The target was a protein-tyrosine-phosphatase from the Leotiomycetes fungi, or possibly one domain of it. Its site was a mostly helical surface, and the binder was a 118-residue nanobody.

Target sequence: MEEKKSAIRVIPDLYLSSFPNELDKKYTHVLNMCMTPHKALSHASHPPESLHLKLLDWDDITPYIPQILMYITTVLENPQNRVLVHCVLGVNRSAAAVIAYLCHRNGSNATTALEYLKGRKLDVQPSAMFLQQIDKYFGYKDTFEVDPMVAFHERLRKRKAGK

Starting nanobody: QVQLVEYGGGSVQAGGYLRLSCVASGSISDIIVMGWYRQAPGKERELVASINESGITTYADSVKGRFTISRDNAKNTVYLQMNSLKPEDTAVYYCAAMEKSPGGRSYWGQGTQVTVSS

Predicted starting complex, target first:
């Protein structure tokens, strides 16, 4: 673990990572987006506050969006707080959660938020399904119609809905 | 600015019902989502239900089928109808809202106590 899967800073005080083996003491808050719970014994003196949203890669993220927005927004109103958002690999579920927050923070659609996030963590690959659900939640126009991946995922969604 | 005031808390017996309301003052059109959170002593605050400006609702698994969130735009009010109450529903219930503008803030009410006795 030479390079360390260190958390990547997305904006001041907001971080994104894969599942941490040991939580850095600088984090005051943790948003866990995967099924695996934390065993926070390594931080017994100053355990962070945590929120655990059990999301599978194929789940609808929409039910979690209000908690994601509220948790991150409330936490970051205090400039002494630092929040880590993670899942297993740090590329899909937690990336989608961060994208939802960025859409709110910057007033941007999911594609714009993804482009920003890729500039910070190159390996993020949130599913088109999550990005479309985020755009729908905010009422943003889906800009993926010209993107071949958006068209591909739209066909998959229609087949699953029996159309 | 948005200010939130909760009403309707109280004590009921298990199996009973309560209806909470949250009156928002300020520009209601600036709010993307409103919801109810609860916090029992010694536990973390958890989302109970939310409704956004498009009418998309969400519910915690523990309250699905028992609680219903609704919104009355004419009265700037969000409601939580709580049916089939259980002792584990005992908590302080907080109304919450989020502004929809870029970098919009979160708002919390002062909370209202709900106590369900067995």
């Amino acid at each position: 673990m030479e390079e360390k899967k260190s958390a990547i800073r997305v904006i001041p005080d907001l971080y994104l990572s894969s599942f941490p083996n040991e939580l850095d003491k600088k984090y005051t808050h943790v948003l866990n987006m995967c099924m695996t719970p934390h065993k926070a014994l390594s931080h017994a003196s100053h355990p962070p506050e945590s929120l655990h949203l059990k999301l599978l890669d194929w789940d609808d993220i929409t039910p979690y969006i209000p908690q994601i927005l509220m948790y991150i927004t409330t936490v970051l109103e205090n400039p002494q707080n630092r929040v880590l958002v993670h899942c297993v690999l740090g590329v899909n579920r937690s990336a989608a959660a961060v994208i939802a927050y960025l859409c709110h923070r910057n007033g941007s659609n999911a594609t714009t938020a993804l482009e920003y996030l890729k500039g910070r963590k190159l390996d993020v690959q949130p599913s088109a399904m999550f990005l479309q659900q985020i755009d729908k939640y905010f009422g943003y126009k889906d800009t993926f119609e010209v993107d071949p991946m958006v068209a591909f995922h739209e066909r998959l969604r229609k087949r699953k809905a029996g159309k | 600015q948005v200010q939130l005031v909760e009403y309707g808390g109280g004590s009921v017996q298990a199996g009973g019902y309560l209806r909470l309301s949250c009156v928002a003052s300020g520009s209601i059109s600036d709010i993307i989502v409103m919801g109810w959170y609860r916090q029992a002593p010694g536990k973390e605050r958890e989302l109970v239900a939310s409704i956004n400006e498009s009418g998309i609702t969400t519910y915690a698994d523990s309250v699905k089928g028992r609680f219903t969130i609704s919104r009355d735009n004419a009265k700037n009010t969000v409601y939580l109808q709580m049916n089939s109450l259980k002792p584990e529903d005992t908590a302080v219930y907080y109304c919450a809202a989020m502004e929809k503008s870029p970098g919009g803030r979160s708002y919390w009410g002062q909370g209202t106590q709900v106590t369900v006795s067995s």

All structures and binding changes here were predicted by computation, and none was observed in an experiment. Residues are numbered sequentially along each chain, without an antibody numbering scheme.

At the start, the nanobody's CDR2 lay against target P63, P66 and Y137, while CDR3 covered target residues from L69 to E77 and from H104 to N106. Framework side chains also reached target P66, Q67, M70 and T74. Each mutant was made from, and compared with, the best design so far, called the baseline.

The first swap, S101R, changed a CDR3 serine that only grazed target H104. It was predicted to strengthen binding and entered the baseline. The arginine stayed just as marginal to the interface, so the contacts did not explain the gain.

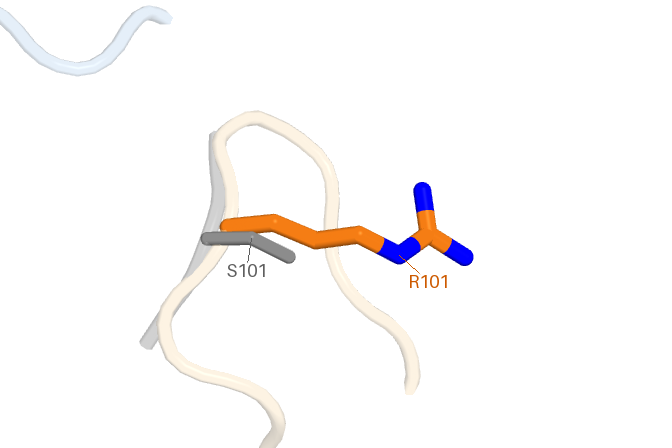
S101R, with no target residue near enough to draw; close-ups show the old side chain in gray, the new one in orange and target residues in blue. In every panel, a dashed line is a polar contact in that particular model; a bond that most other predictions lack is treated as absent in the text.

M98L replaced a CDR3 methionine nestled among target L69, M70, T73 and H104. Predicted binding was stronger, and the swap was kept. Leucine met the same neighbors. It is similarly hydrophobic but less flexible, so it may have filled this space while giving up less freedom of motion.

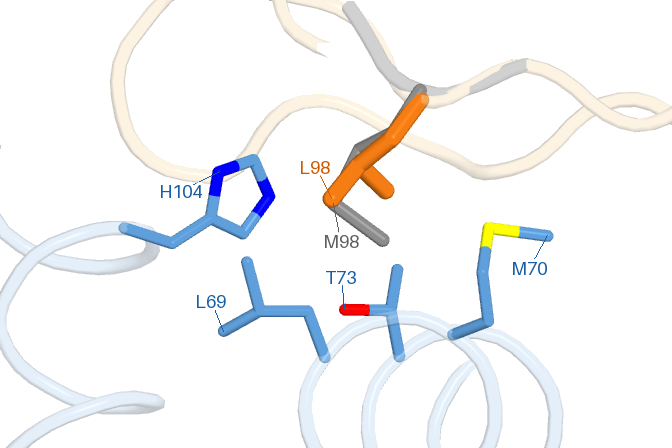
M98L with target L69, M70, T73 and H104.

In CDR2, S50W put tryptophan in place of a serine resting on target P66. The result was a predicted loss, and serine stayed. The ring lay against target Q67, M70 and Y71 in a shifted pose, while framework Y37 and L47 lost contacts. The bulky side chain probably did not fit the original arrangement.

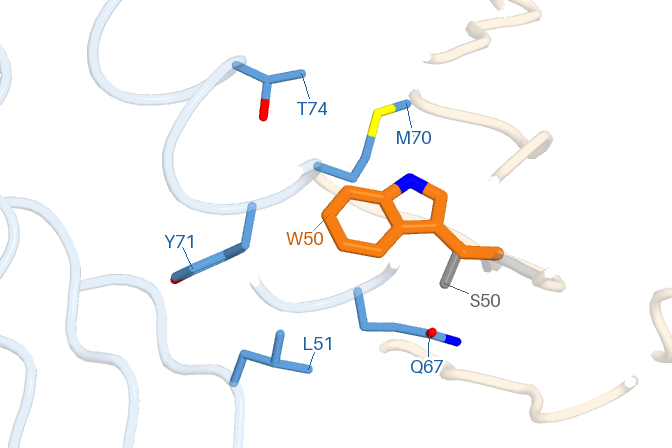
S50W with target Q67, M70 and Y71, the old binder laid onto the new pose.

T58S removed a methyl group from a CDR2 threonine touching target P63 and P66. This was predicted to be tolerated, without a gain that would change the baseline. Serine still reached target P63, suggesting that the methyl contributed little.

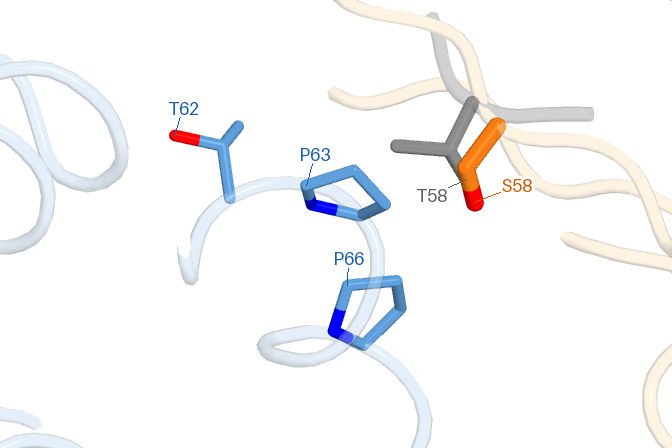
T58S with target T62, P63 and P66.

S106P changed a CDR3 serine that touched target M70 and hydrogen-bonded to target T74 and E77. The swap was predicted to be advantageous and joined S101R/M98L in the baseline. Proline gave up those hydrogen bonds and sat against target M70, T73, T74 and E77, while neighboring binder R105 formed a salt bridge with E77. Proline restricts the backbone, so it may have held the loop in a shape that suited both the packing and the charge pair.

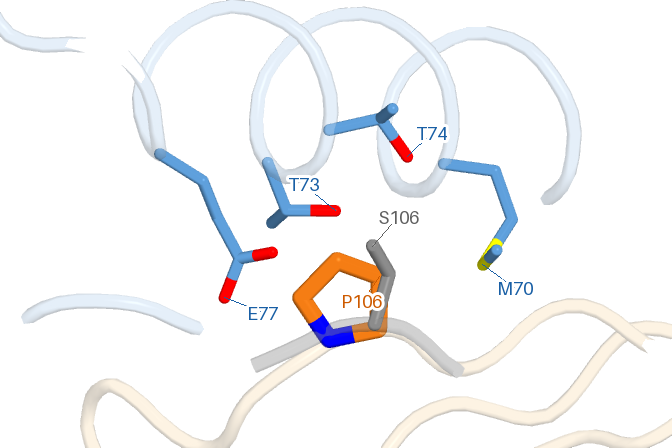
S106P with target M70, T73, T74 and E77.

T58I placed a larger, nonpolar side chain where the binder's threonine now touched only target P63. Predicted binding was essentially unchanged, and threonine was retained. Isoleucine spread across target T62, P63 and P66, showing that broader contact need not bring a predicted gain.

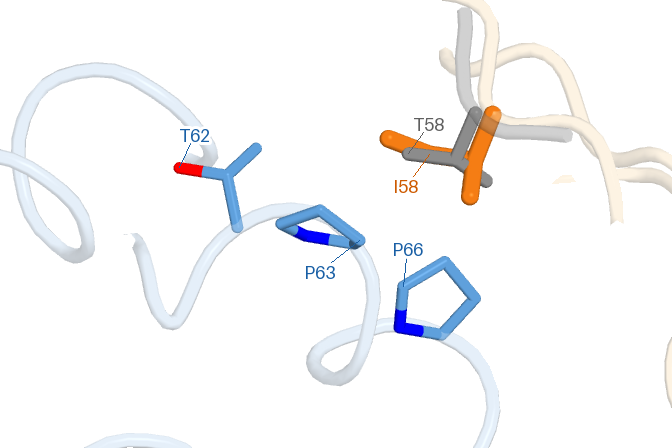
T58I with target T62, P63 and P66.

S50N exchanged the binder's serine on target P66 for a somewhat larger polar residue. It was predicted to weaken binding and was dropped. Asparagine only skimmed target P66 and Q67, and binder N52 lost its hydrogen bond to the backbone of target Y137. Binder Y37 and L47 also lost contacts, so even modest added bulk seemed to unsettle the surroundings.

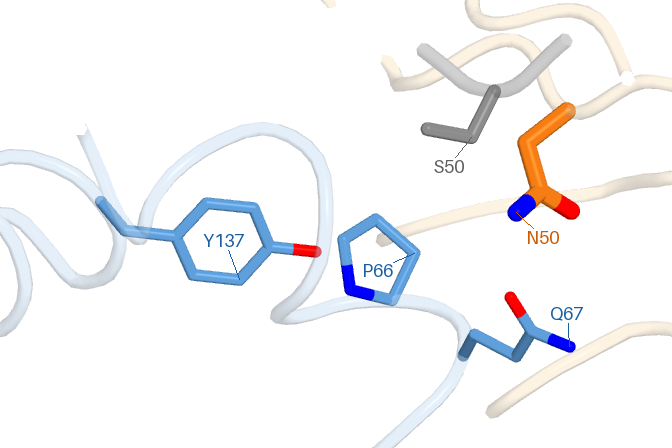
S50N with target P66, Q67 and Y137.

T58S was then tried on the baseline containing P106, again trimming the threonine beside target P63. The prediction was neutral, and the swap was not adopted. This time the pose shifted, leaving serine loosely near target L51 and Q67. Binder I32 and V33 gained contacts, perhaps offsetting those lost by binder L47 and S50.

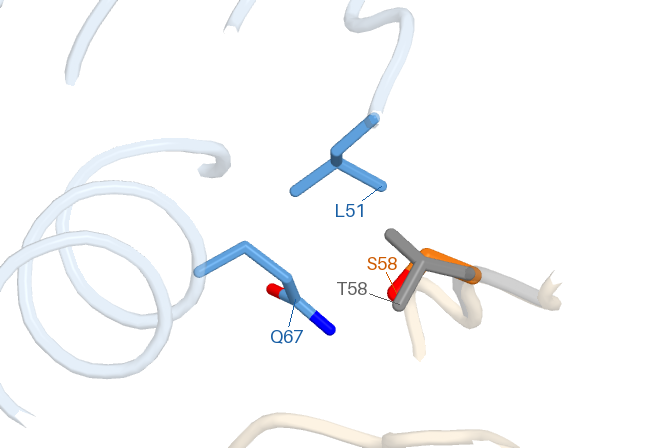
T58S with target L51 and Q67, the old binder laid onto the new pose.

S50H introduced an imidazole ring where the binder's serine met target P66. Predicted binding was much weaker, so the baseline stood. Histidine still touched that proline, but binder L47 no longer did, and binder I56 parted from target Y137. The ring may have propped the surfaces apart, though size alone could not explain why it fared worse than tryptophan had on the earlier baseline.

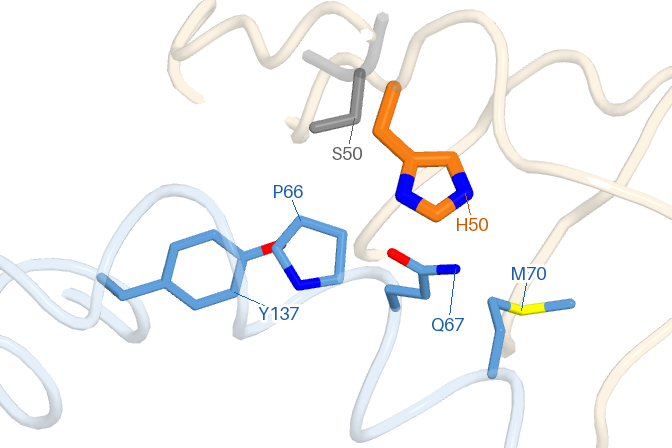
S50H with target P66, Q67, M70 and Y137.

N52M replaced the CDR2 asparagine that leaned on target Y137 and hydrogen-bonded to its backbone. A large predicted loss followed, and the mutant was discarded. Methionine touched target P66 and Y137 but made no such bond, and binder L47, S50 and I56 lost contacts. The amide had probably helped to position CDR2.

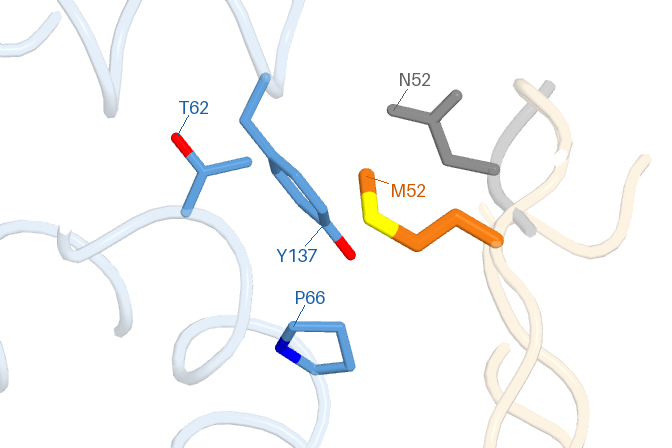
N52M with target T62, P66 and Y137.

G104E added an acidic side chain to a CDR3 glycine whose backbone hydrogen-bonded to target H104. It was predicted to make little difference and was left out. The bond disappeared and the pose shifted, with glutamate only brushing target T73 and H104. New contacts from binder I32 and V33 may have compensated.

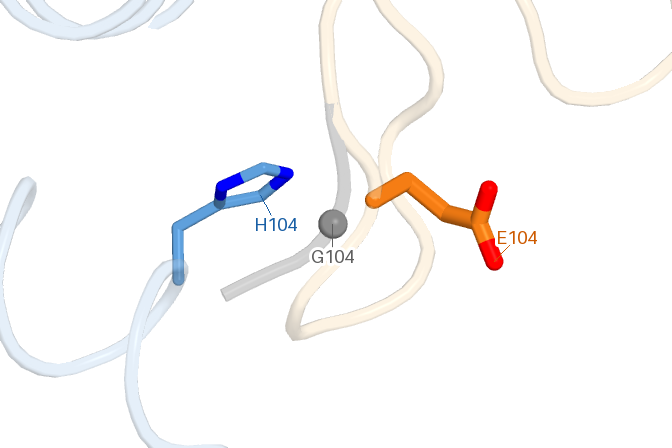
G104E with target H104.

Y107W enlarged a CDR3 aromatic residue that scarcely reached target M70. Predicted binding held level, and tyrosine remained. Tryptophan found no consistent partner on the target, as might be expected at a peripheral position.

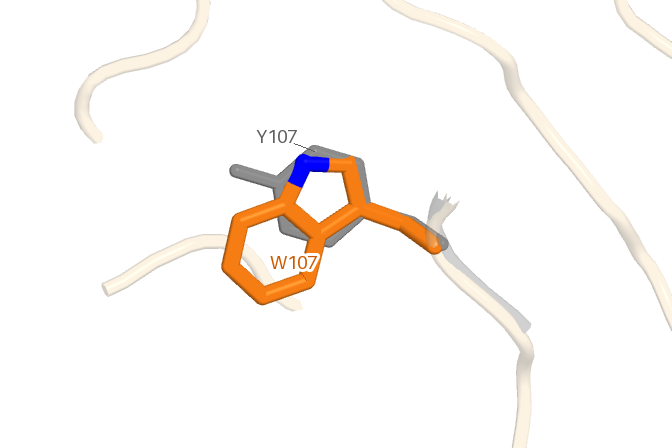
Y107W, with no target residue near enough to draw.

N52F put a phenyl ring in place of the binder's amide that bonded to the backbone of target Y137. This was predicted to be severely damaging and was rejected. Phenylalanine contacted target T62, P66 and Y137, while binder L47, S50 and T58 lost contacts. As with methionine, nonpolar packing apparently could not replace a compact, well-placed hydrogen-bonding group.

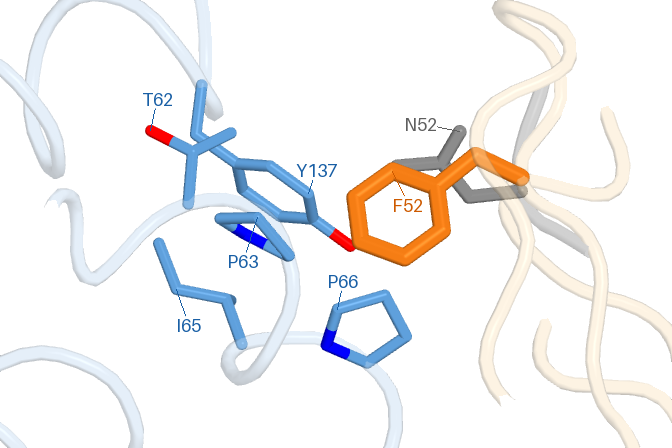
N52F with target T62, P66 and Y137, the old binder laid onto the new pose.

I56S shortened a CDR2 isoleucine lying against target K136 and Y137. There was no clear predicted gain or loss, so isoleucine stayed. In a shifted pose, the serine's backbone hydrogen-bonded to target Q67, and binder I32 and V33 again picked up contacts. That rearrangement may have masked the cost of removing the isoleucine.

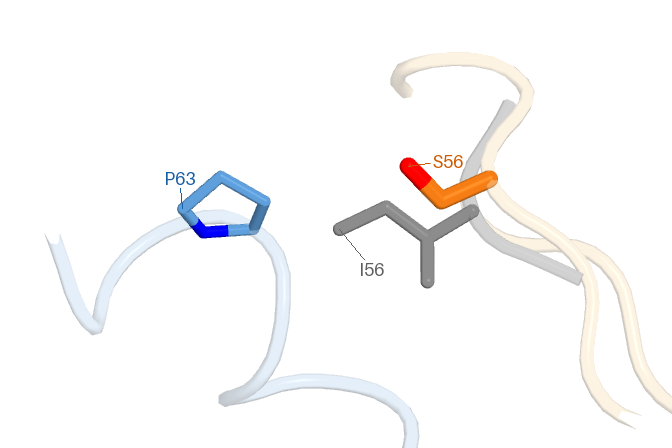
I56S with target P63, the old binder laid onto the new pose.

E99Q neutralized a CDR3 glutamate at the fringe of target H104. The swap was predicted to be tolerated but did not displace the baseline. Although the pose moved, glutamine remained on that fringe, suggesting that the charge mattered little.

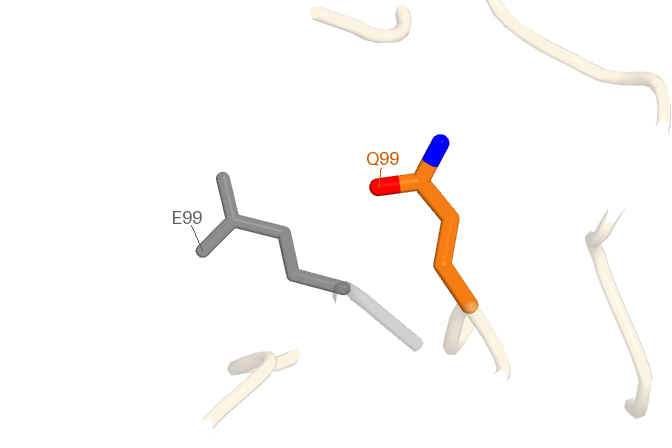
E99Q, with no target residue near enough to draw.

P106Q replaced the CDR3 proline seated against target M70, T73, T74 and E77. It was predicted to weaken binding sharply, and proline was kept. Glutamine retained much of the packing and hydrogen-bonded to target T74 and E77. However, binder W108 lost its hydrogen bond to target T74, and binder P102 left target G107. Since serine had also bonded here and fared worse than proline, loop shape probably counted for more than hydrogen bonds from this position.

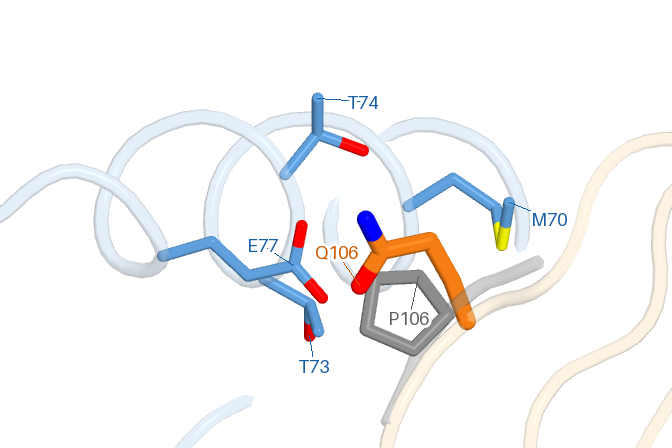
P106Q with target M70, T73, T74 and E77.

The best design overall was S101R/M98L/S106P, with much stronger predicted binding than the starting nanobody and a confidently modelled interface.

Final nanobody: QVQLVEYGGGSVQAGGYLRLSCVASGSISDIIVMGWYRQAPGKERELVASINESGITTYADSVKGRFTISRDNAKNTVYLQMNSLKPEDTAVYYCAALEKRPGGRPYWGQGTQVTVSS

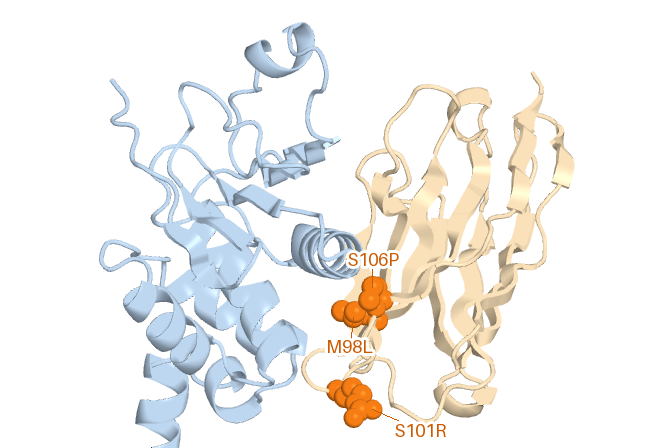
The final complex, with the target in pale blue, the binder in pale orange and the S101R/M98L/S106P side chains as orange spheres.

Against this target, the predictions favored a binder that packed closely along the helix bearing M70, T73 and T74. On the nanobody, that meant leucine at 98 and proline at 106, accompanied by framework Y37 and W108 and by a salt bridge from binder R105 to target E77. Arginine was also favored at binder position 101, for no evident structural reason.

In CDR2, the predictions favored a small serine at 50 against target P66 and an asparagine at 52 bonded to the backbone of target Y137. Binder positions 56, 58, 99, 104 and 107 accepted the swaps tried without predicted benefit. The changes to avoid were larger side chains at binder position 50, bulky nonpolar ones at 52, and flexible polar replacements for the proline at 106, even when they offered new contacts.